Minibinder designs against RNA pyrophosphohydrolase

The target is RNA pyrophosphohydrolase from Gammaproteobacteria: MIDKDGYRANVAIVLLNSRNRLFWGQRKNRTSWQFPQGGVNPNETPLQAMYRELYEEVGLRPHDVEVVASTRDWFIYDIPESLVRKNSPCCIGQKQKWFLLKLKTSENNIDLEANATPEFDNWRWVSYWYPINHVVYFKQEVYKKALTYFKDYIER

The starting binder is a 72-residue minibinder: QGITLADLMKDFENLQKELEEVLENGVPENPENGSASDPEEALKDIEAQRAYLIKQLKEEMADNKKMMAKLQ

In silico complex, binder last:
């Protein structure tokens, strides 16, 4: 759903393992890597969308994770005009609610093929600050903002 | 609240510790490695995984050092 300013509602997931390393997924058939993310469907809350995307992209269910924190405000980024889908409504970017999760079960439960149309075809754990310089350039500031906000929930 | 030198040093120390563990003890066994029918191929796969992990850890440490340098 796109708001009056042209932003699509979206959720993003920071998934920690027991060493506080982050799930980092390689997009299927691409060289780019990112956190799990996806749009909020009509009649979904951001929390409901987060659990749906967690399953669809990572194969994990609500009982596999603990929700440690989430953002109250939308974090916004614009999509470069050259990358806007031709058949999409006039969408200039995304507004995201971010969720910090901790894996509670074996990482062997991660299943990138839980959905018939996988988002990722490879994944690995990375150090906490690694993603801010390795995600696509137009997401780097929102990643920095989210990870900086979440750092206080894992340093205690 | 920005990223601090202490934040980056904590990550660097954890990466260094993990690199030292891999260099000394090898890569934790992957279930797929344990099921290989050809021992020579299984060993090659384990050594390739080790080399990849070492390279990855060194790249992350170098990236971290660049970030620390920008704060100074």

All structures and binding outcomes here are predicted, not measured.

The first design swaps L15Y and E60Y into the starting binder. L15, in helix 1, rests against target S127. E60, in helix 2, forms a salt bridge with target R21, lies against V126 and Y130, and hydrogen-bonds to the backbone and side chain of S127. With these swaps, engagement with the target will likely be severely impaired. No reliable bound arrangement emerges. Tyrosine lacks the glutamate's charge and may be too bulky at either site. The starting binder remains the working design.

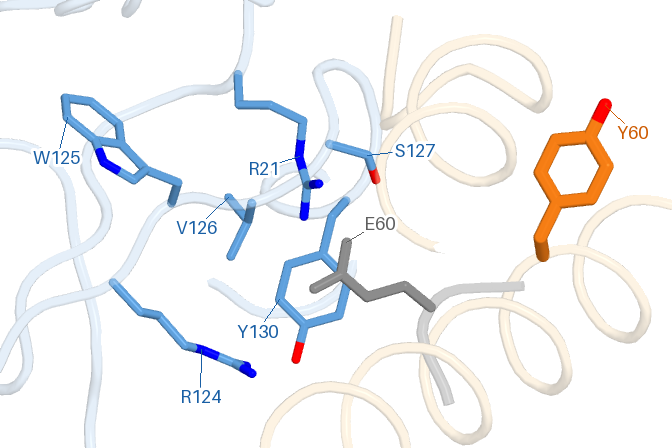
E60Y laid onto the earlier pose near target R21, S127 and Y130, with the old side chain gray, the new one orange and target residues blue. Only one of the repeated predictions is pictured each time, with dashes for its possible hydrogen bonds; the text goes by what most predictions agree on, which may be fewer bonds.

The second design makes I3S and T4R in the binder's N-terminal loop. I3 sits against target W129 and K144, while T4 only grazes K151. This variant is thought to be far less able to bind, and it cannot be placed on the target with confidence. Serine may give up useful nonpolar contact with W129, or arginine may be repelled by K151. Neither swap is kept.

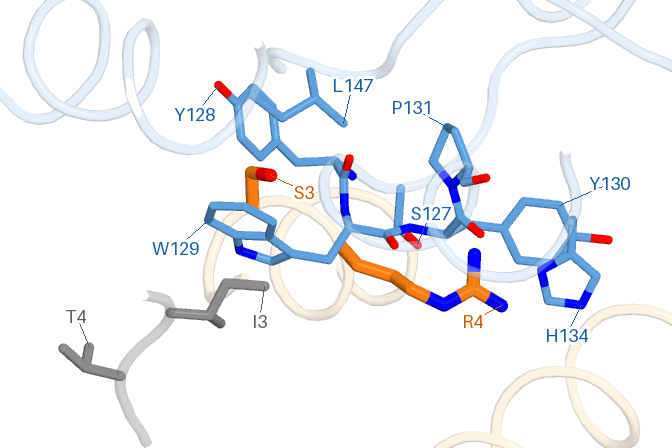
I3S and T4R laid onto the earlier pose, with target Y128, W129 and L147.

The third design makes P31Q, at a binder loop position that has no lasting contact with the target. The predicted effect on binding is about nil. Glutamine finds no steady partner either, which probably explains the indifference. The working design keeps P31.

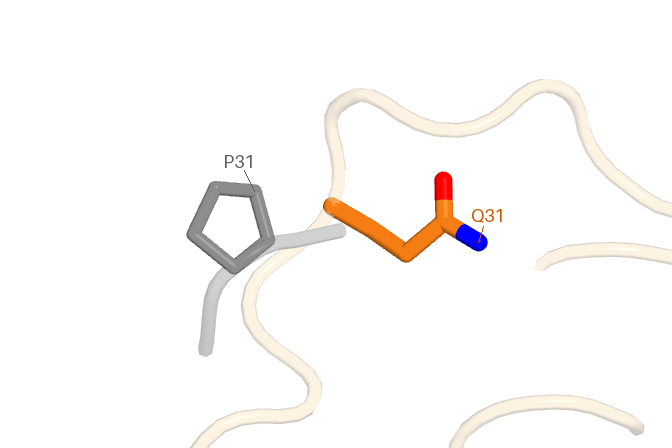
P31Q, with the old binder laid onto the new pose and no target residue near enough to draw.

The fourth design combines D7A, L15M, Q56R and E60K. In helix 1, D7 contacts target W129 and pairs with K151, although it also lies near the like-charged E155; L15 touches S127. In helix 2, Q56 leans on target R124 and hydrogen-bonds to the W125 backbone, while E60 engages R21 and S127. The computed result is a large loss in affinity, with no dependable pose. The swaps remove salt bridges and put positive charges near target arginines, either of which could be costly. All are dropped.

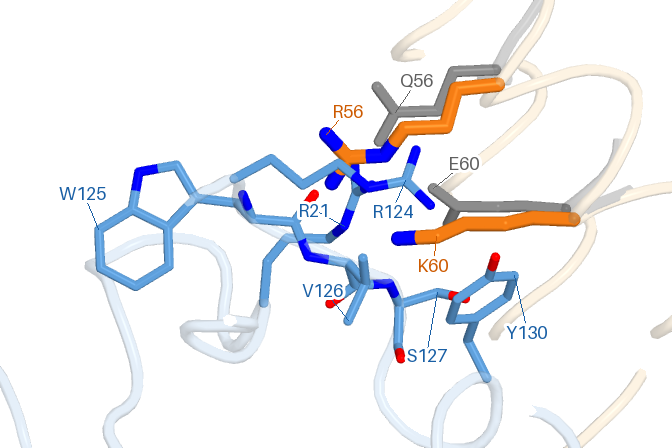
E60K and Q56R laid onto the earlier pose, with target R21, R124, W125 and S127.

The fifth design carries Q1N, L8E, Q56R and D63T. The binder's terminal Q1 brushes target T148 and D152, and L8 in helix 1 lies on W129. In helix 2, Q56 meets target R124 and W125, and D63 touches H134. If the binder takes on this set, its engagement will likely be greatly weakened. Its position on the target becomes uncertain. A carboxylate against W129 and an arginine beside R124 are both plausible causes, and the working design is unchanged.

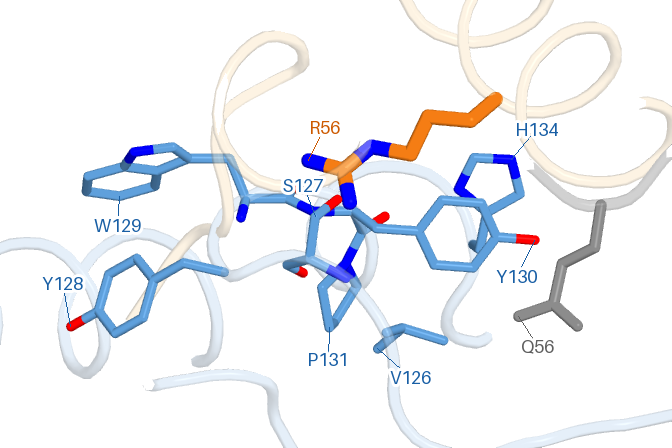
Q56R laid onto the earlier pose, with target V126, S127, W129 and Y130.

The sixth design makes E60R and D63L in helix 2, where E60 bonds to target R21 and S127 and D63 rests on H134. The pair is expected to leave the binder much less able to bind. No convincing complex is found. Reversing the charge next to R21 may contribute, though the leucine's part cannot be separated out. Both swaps are set aside.

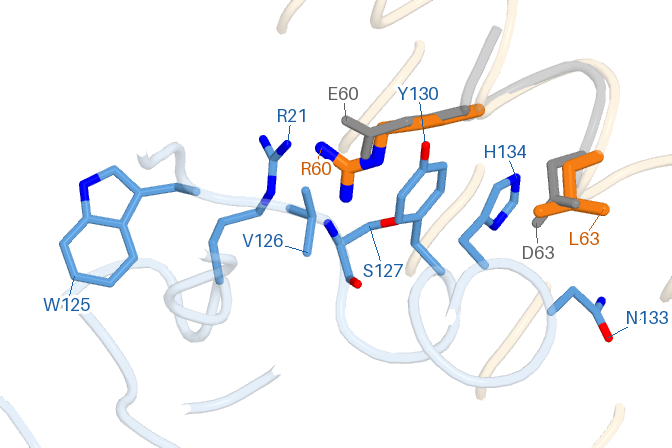
E60R and D63L laid onto the earlier pose, with target R21, S127, Y130 and H134.

The seventh design makes L15E and E60Q. Both original residues contact target S127, and E60 also pairs with R21. The modelled effect on binding is strongly unfavorable, and the binder has no well-defined placement. Glutamine keeps roughly the shape of glutamate, so the charge at position 60 may matter, but making the nonpolar position 15 acidic could also be responsible. The working design stays as it is.

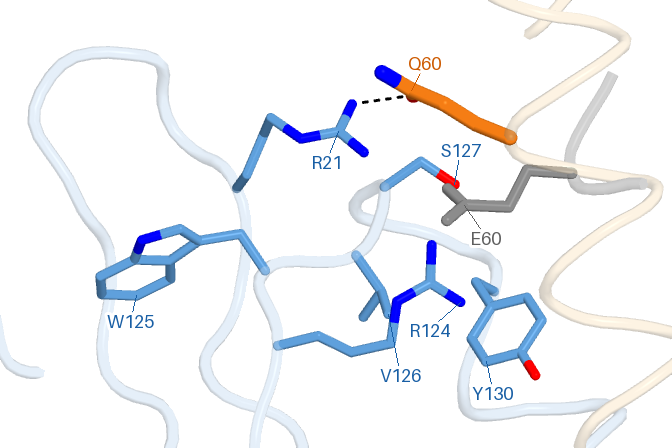
E60Q with target R21, V126, S127 and Y130.

The eighth design makes E18N in helix 1 and E60A in helix 2. Each of these glutamates forms a salt bridge with target R21. The prediction is a loss in affinity. The binder adopts a different pose, in which neither N18 nor A60 holds a steady contact. This suggests that the acidic side chains help set its orientation. Neither swap is carried forward.

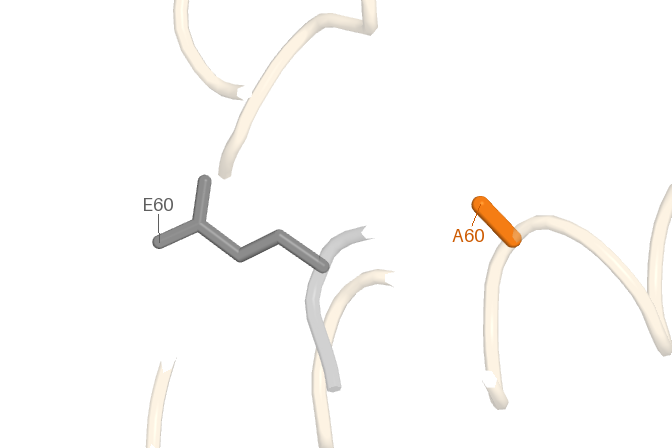
E60A, with the old binder laid onto the new pose and no target residue within drawing range.

The ninth design pairs G2H with E60Y. G2, in the N-terminal loop, hydrogen-bonds through its backbone to target K151, and E60 sits among R21, V126, S127 and Y130. With this pair, engagement will likely be impaired. The pose changes, leaving H2 just grazing target R72 and Y60 without a stable partner. Loss of the E60 bonding network is a plausible cause shared with the other swaps at that position. The starting binder is still the working design.

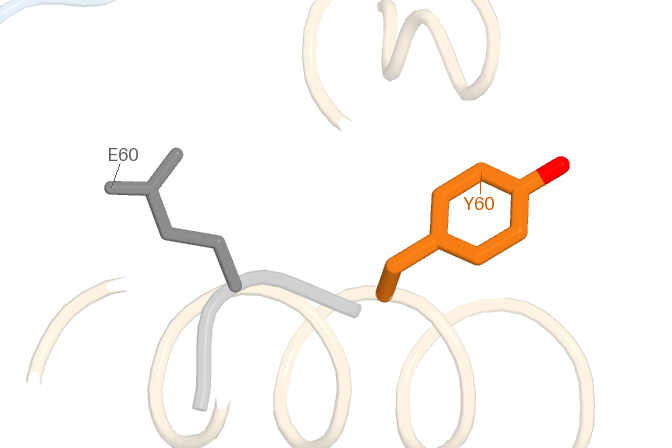
E60Y, with the old binder laid onto the new pose and no target residue close enough to show.

The tenth design makes Q1R at the N-terminus and Y52F in helix 2. Q1 lightly touches target T148 and D152, and Y52 lightly touches R124. The variant is predicted to be far less able to bind, and no trustworthy pose results. Such faint original contacts do not explain so large a change. Both swaps are dropped.

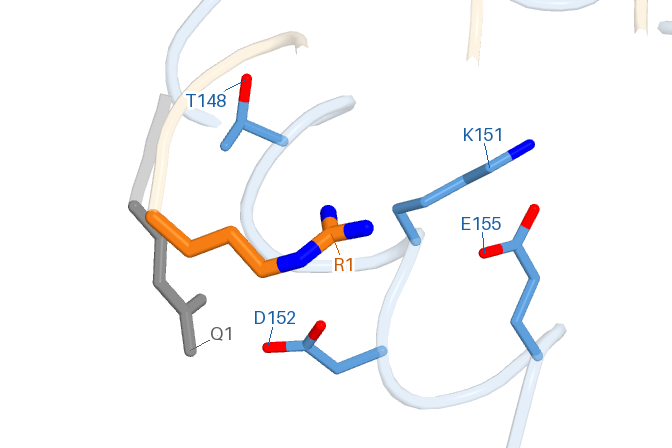
Q1R with target T148, K151, D152 and E155.

The eleventh design combines Q1D, I3V, L15F and Q56N. Q1 skims target T148 and D152, I3 contacts W129 and K144, L15 contacts S127, and Q56 reaches R124 and the W125 backbone. The computed effect on binding is highly unfavorable, with the bound arrangement left unresolved. Shorter side chains at 3 and 56 might fit their partners poorly, or phenylalanine might crowd S127, but no single swap can be blamed. None is kept.

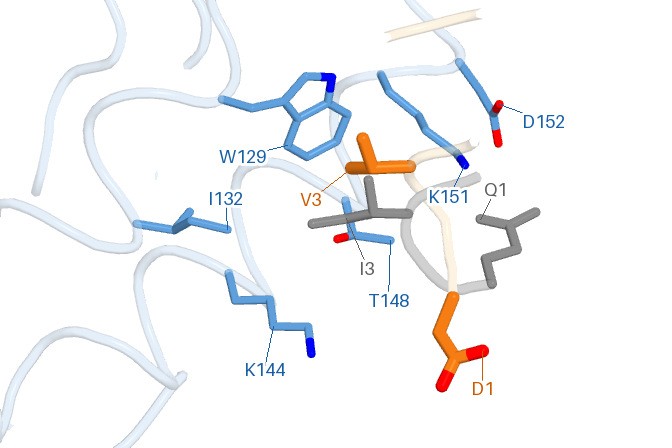
I3V and Q1D laid onto the earlier pose, with target W129, K144, T148 and D152.

The twelfth design makes Q1R alone, replacing the glutamine that brushes target T148 and D152. The predicted outcome is a large loss in affinity, again without a reliable pose. Q1R is thus enough to produce a drop like that of the tenth design, and the effect of Y52F remains unknown. The contacts do not show why the terminus is so sensitive. Q1 stays.

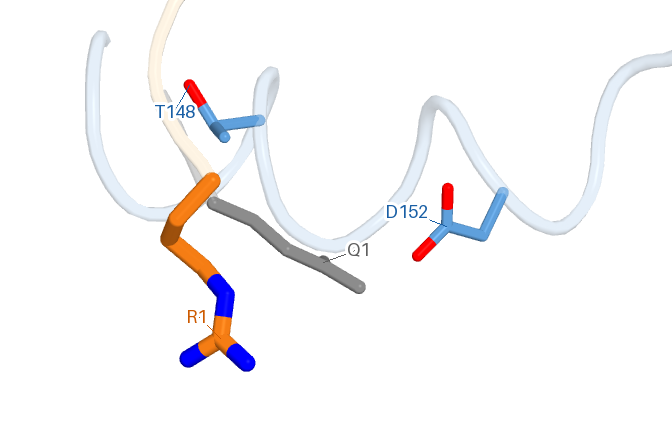
Q1R with target T148 and D152.

The thirteenth design makes D63S in helix 2, where the aspartate lies against target H134. If the binder takes on this swap, its engagement will likely be enhanced. S63 rests on target Y130 instead, and binder E59 gains a salt bridge with R124 and a hydrogen bond to Y130. A small, neutral side chain may let the helix settle so that E59 reaches these partners. The larger threonine and leucine appear only alongside other swaps, so they are not clean comparisons. D63S enters the working design.

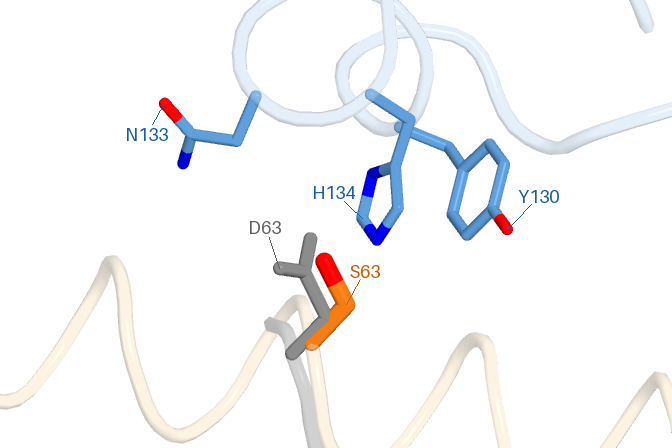
D63S with target Y130, N133 and H134.

The fourteenth design adds L8A in helix 1 and M67Q in helix 2 to the D63S binder. Both original side chains press against target W129. The variant is thought to be much less able to bind than the working design, and it has no credible placement. Shrinking the leucine and making the methionine polar probably strips hydrophobic cover from the tryptophan ring. L8 and M67 are retained.

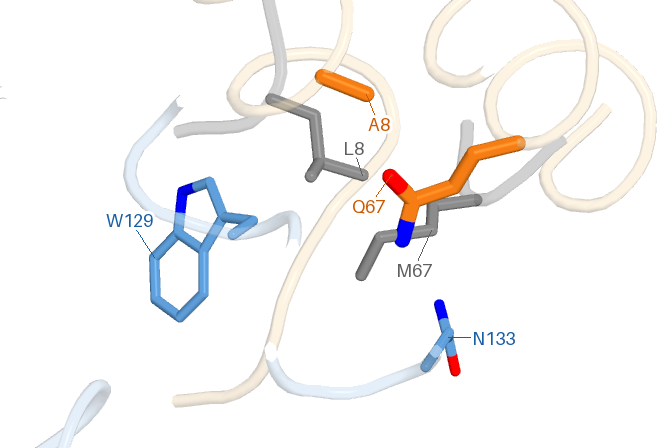
M67Q and L8A with target W129 and N133.

The fifteenth design makes D11E and E18N in helix 1. In the working design, D11 hydrogen-bonds to the backbone of target Y128 and W129 and lies against W129, while E18 forms salt bridges with R19 and R21. The expected effect on binding is sharply unfavorable. No pose can be assigned with confidence. Backbone hydrogen bonds need precise geometry, which the longer glutamate may upset, and asparagine cannot form salt bridges. Neither swap is adopted.

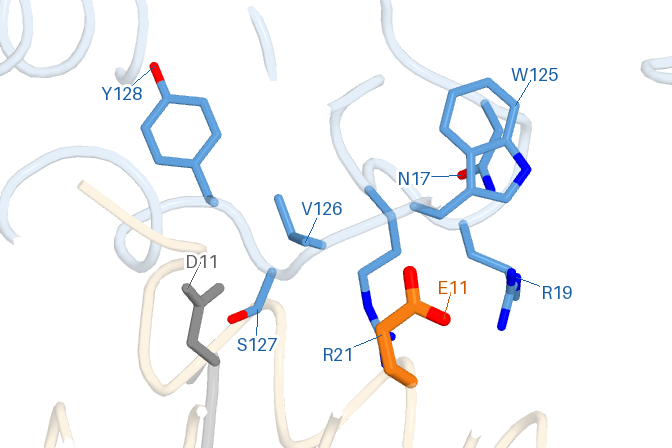
D11E laid onto the earlier pose, with target R19, R21, S127 and Y128.

The sixteenth design makes I3P and N33R. I3 contacts target W129 and K144, while N33, in the loop between the helices, has no steady partner. The modelled result is a gain in affinity. P3 lies against target W129 and I132, binder M67 also reaches I132, and the G2 backbone hydrogen bond moves from target K151 to T148. Binder D7 loses its packing against K151, and D11 its packing against W129. R33 makes no lasting contact, so proline reseating the N-terminal loop is a plausible explanation, although neither swap is tested alone. Both join D63S in the working design.

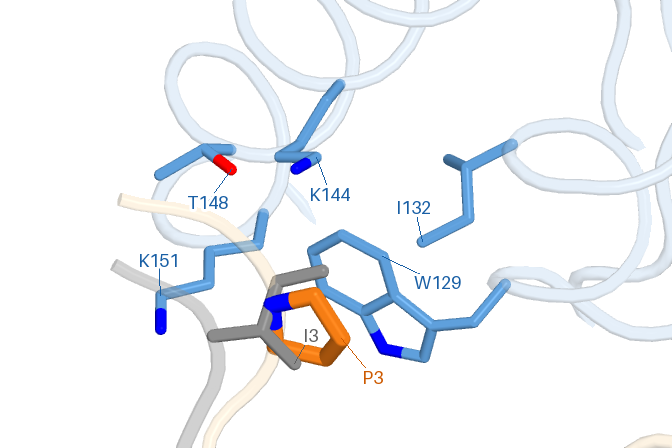
I3P with target W129, I132, K144, T148 and K151.

The seventeenth design combines P31Q and E32Q in the connecting loop with Q56S and K70E in helix 2. P31 and K70 have no steady target contacts, E32 rests on target N108, and Q56 now lies against R124 and hydrogen-bonds to it. With these swaps, engagement will likely be enhanced. Q31 grazes target R19 and E107, Q32 only brushes N108, S56 keeps a hydrogen bond to R124, and E70 has no regular partner. Elsewhere, binder R33 now lies against target W123 and hydrogen-bonds to its backbone, and D11 gains contact with S127. The loop may have shifted to bring R33 into play, but the credit belongs to the set, which is carried forward whole.

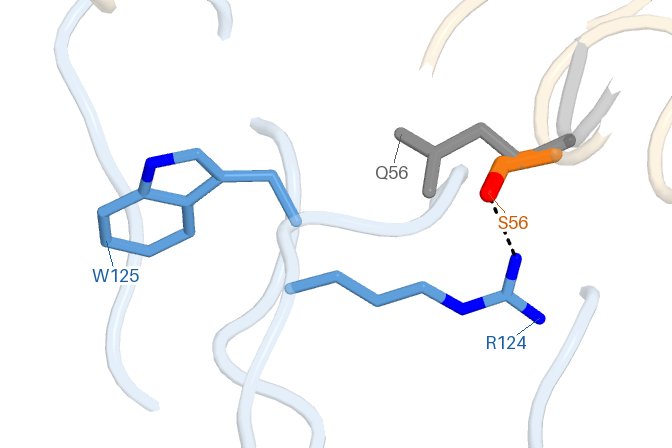
Q56S with target R124 and W125.

The best design overall carries I3P, P31Q, E32Q, N33R, Q56S, D63S and K70E. It is predicted to bind far better than the starting binder, and its interface is modelled with confidence.

Its sequence is: QGPTLADLMKDFENLQKELEEVLENGVPENQQRGSASDPEEALKDIEAQRAYLIKSLKEEMASNKKMMAELQ

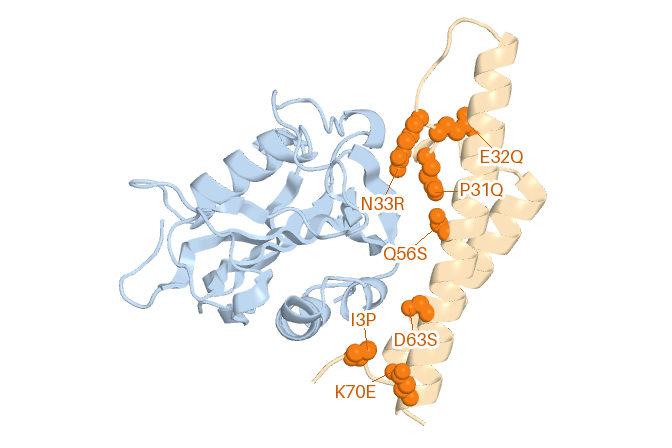
The whole final complex, with the target pale blue, the binder pale orange and the side chains that differ from the start as orange spheres.

The predictions favor a binder that surrounds target W129 with nonpolar side chains. P3, L8 and M67 do this, with P3 and M67 extending to I132, while L15 covers nearby S127. They also favor keeping aspartate at binder position 11, bonded to the backbone of target Y128 and W129, and glutamate at 60, bonded to S127 and lying against V126 and Y130.

Around that center, the favored design matches charges: binder D7 with target K151, K10 with E155, E18 with R19 and R21, and E59 with R124. Serine at 63, against target Y130, is the only predicted improvement traced to a single swap. Serine at 56 beside target R124 and arginine at 33 against W123 are supported only as parts of combinations, as is proline at 3.

The predictions argue against arginine at binder position 1, which is costly by itself. On the weaker evidence of combined swaps, they also disfavor replacing E60 or L15, neutralizing E18, lengthening D11, placing arginine at 56, and trading the nonpolar side chains around target W129 for polar ones or, at position 8, for alanine.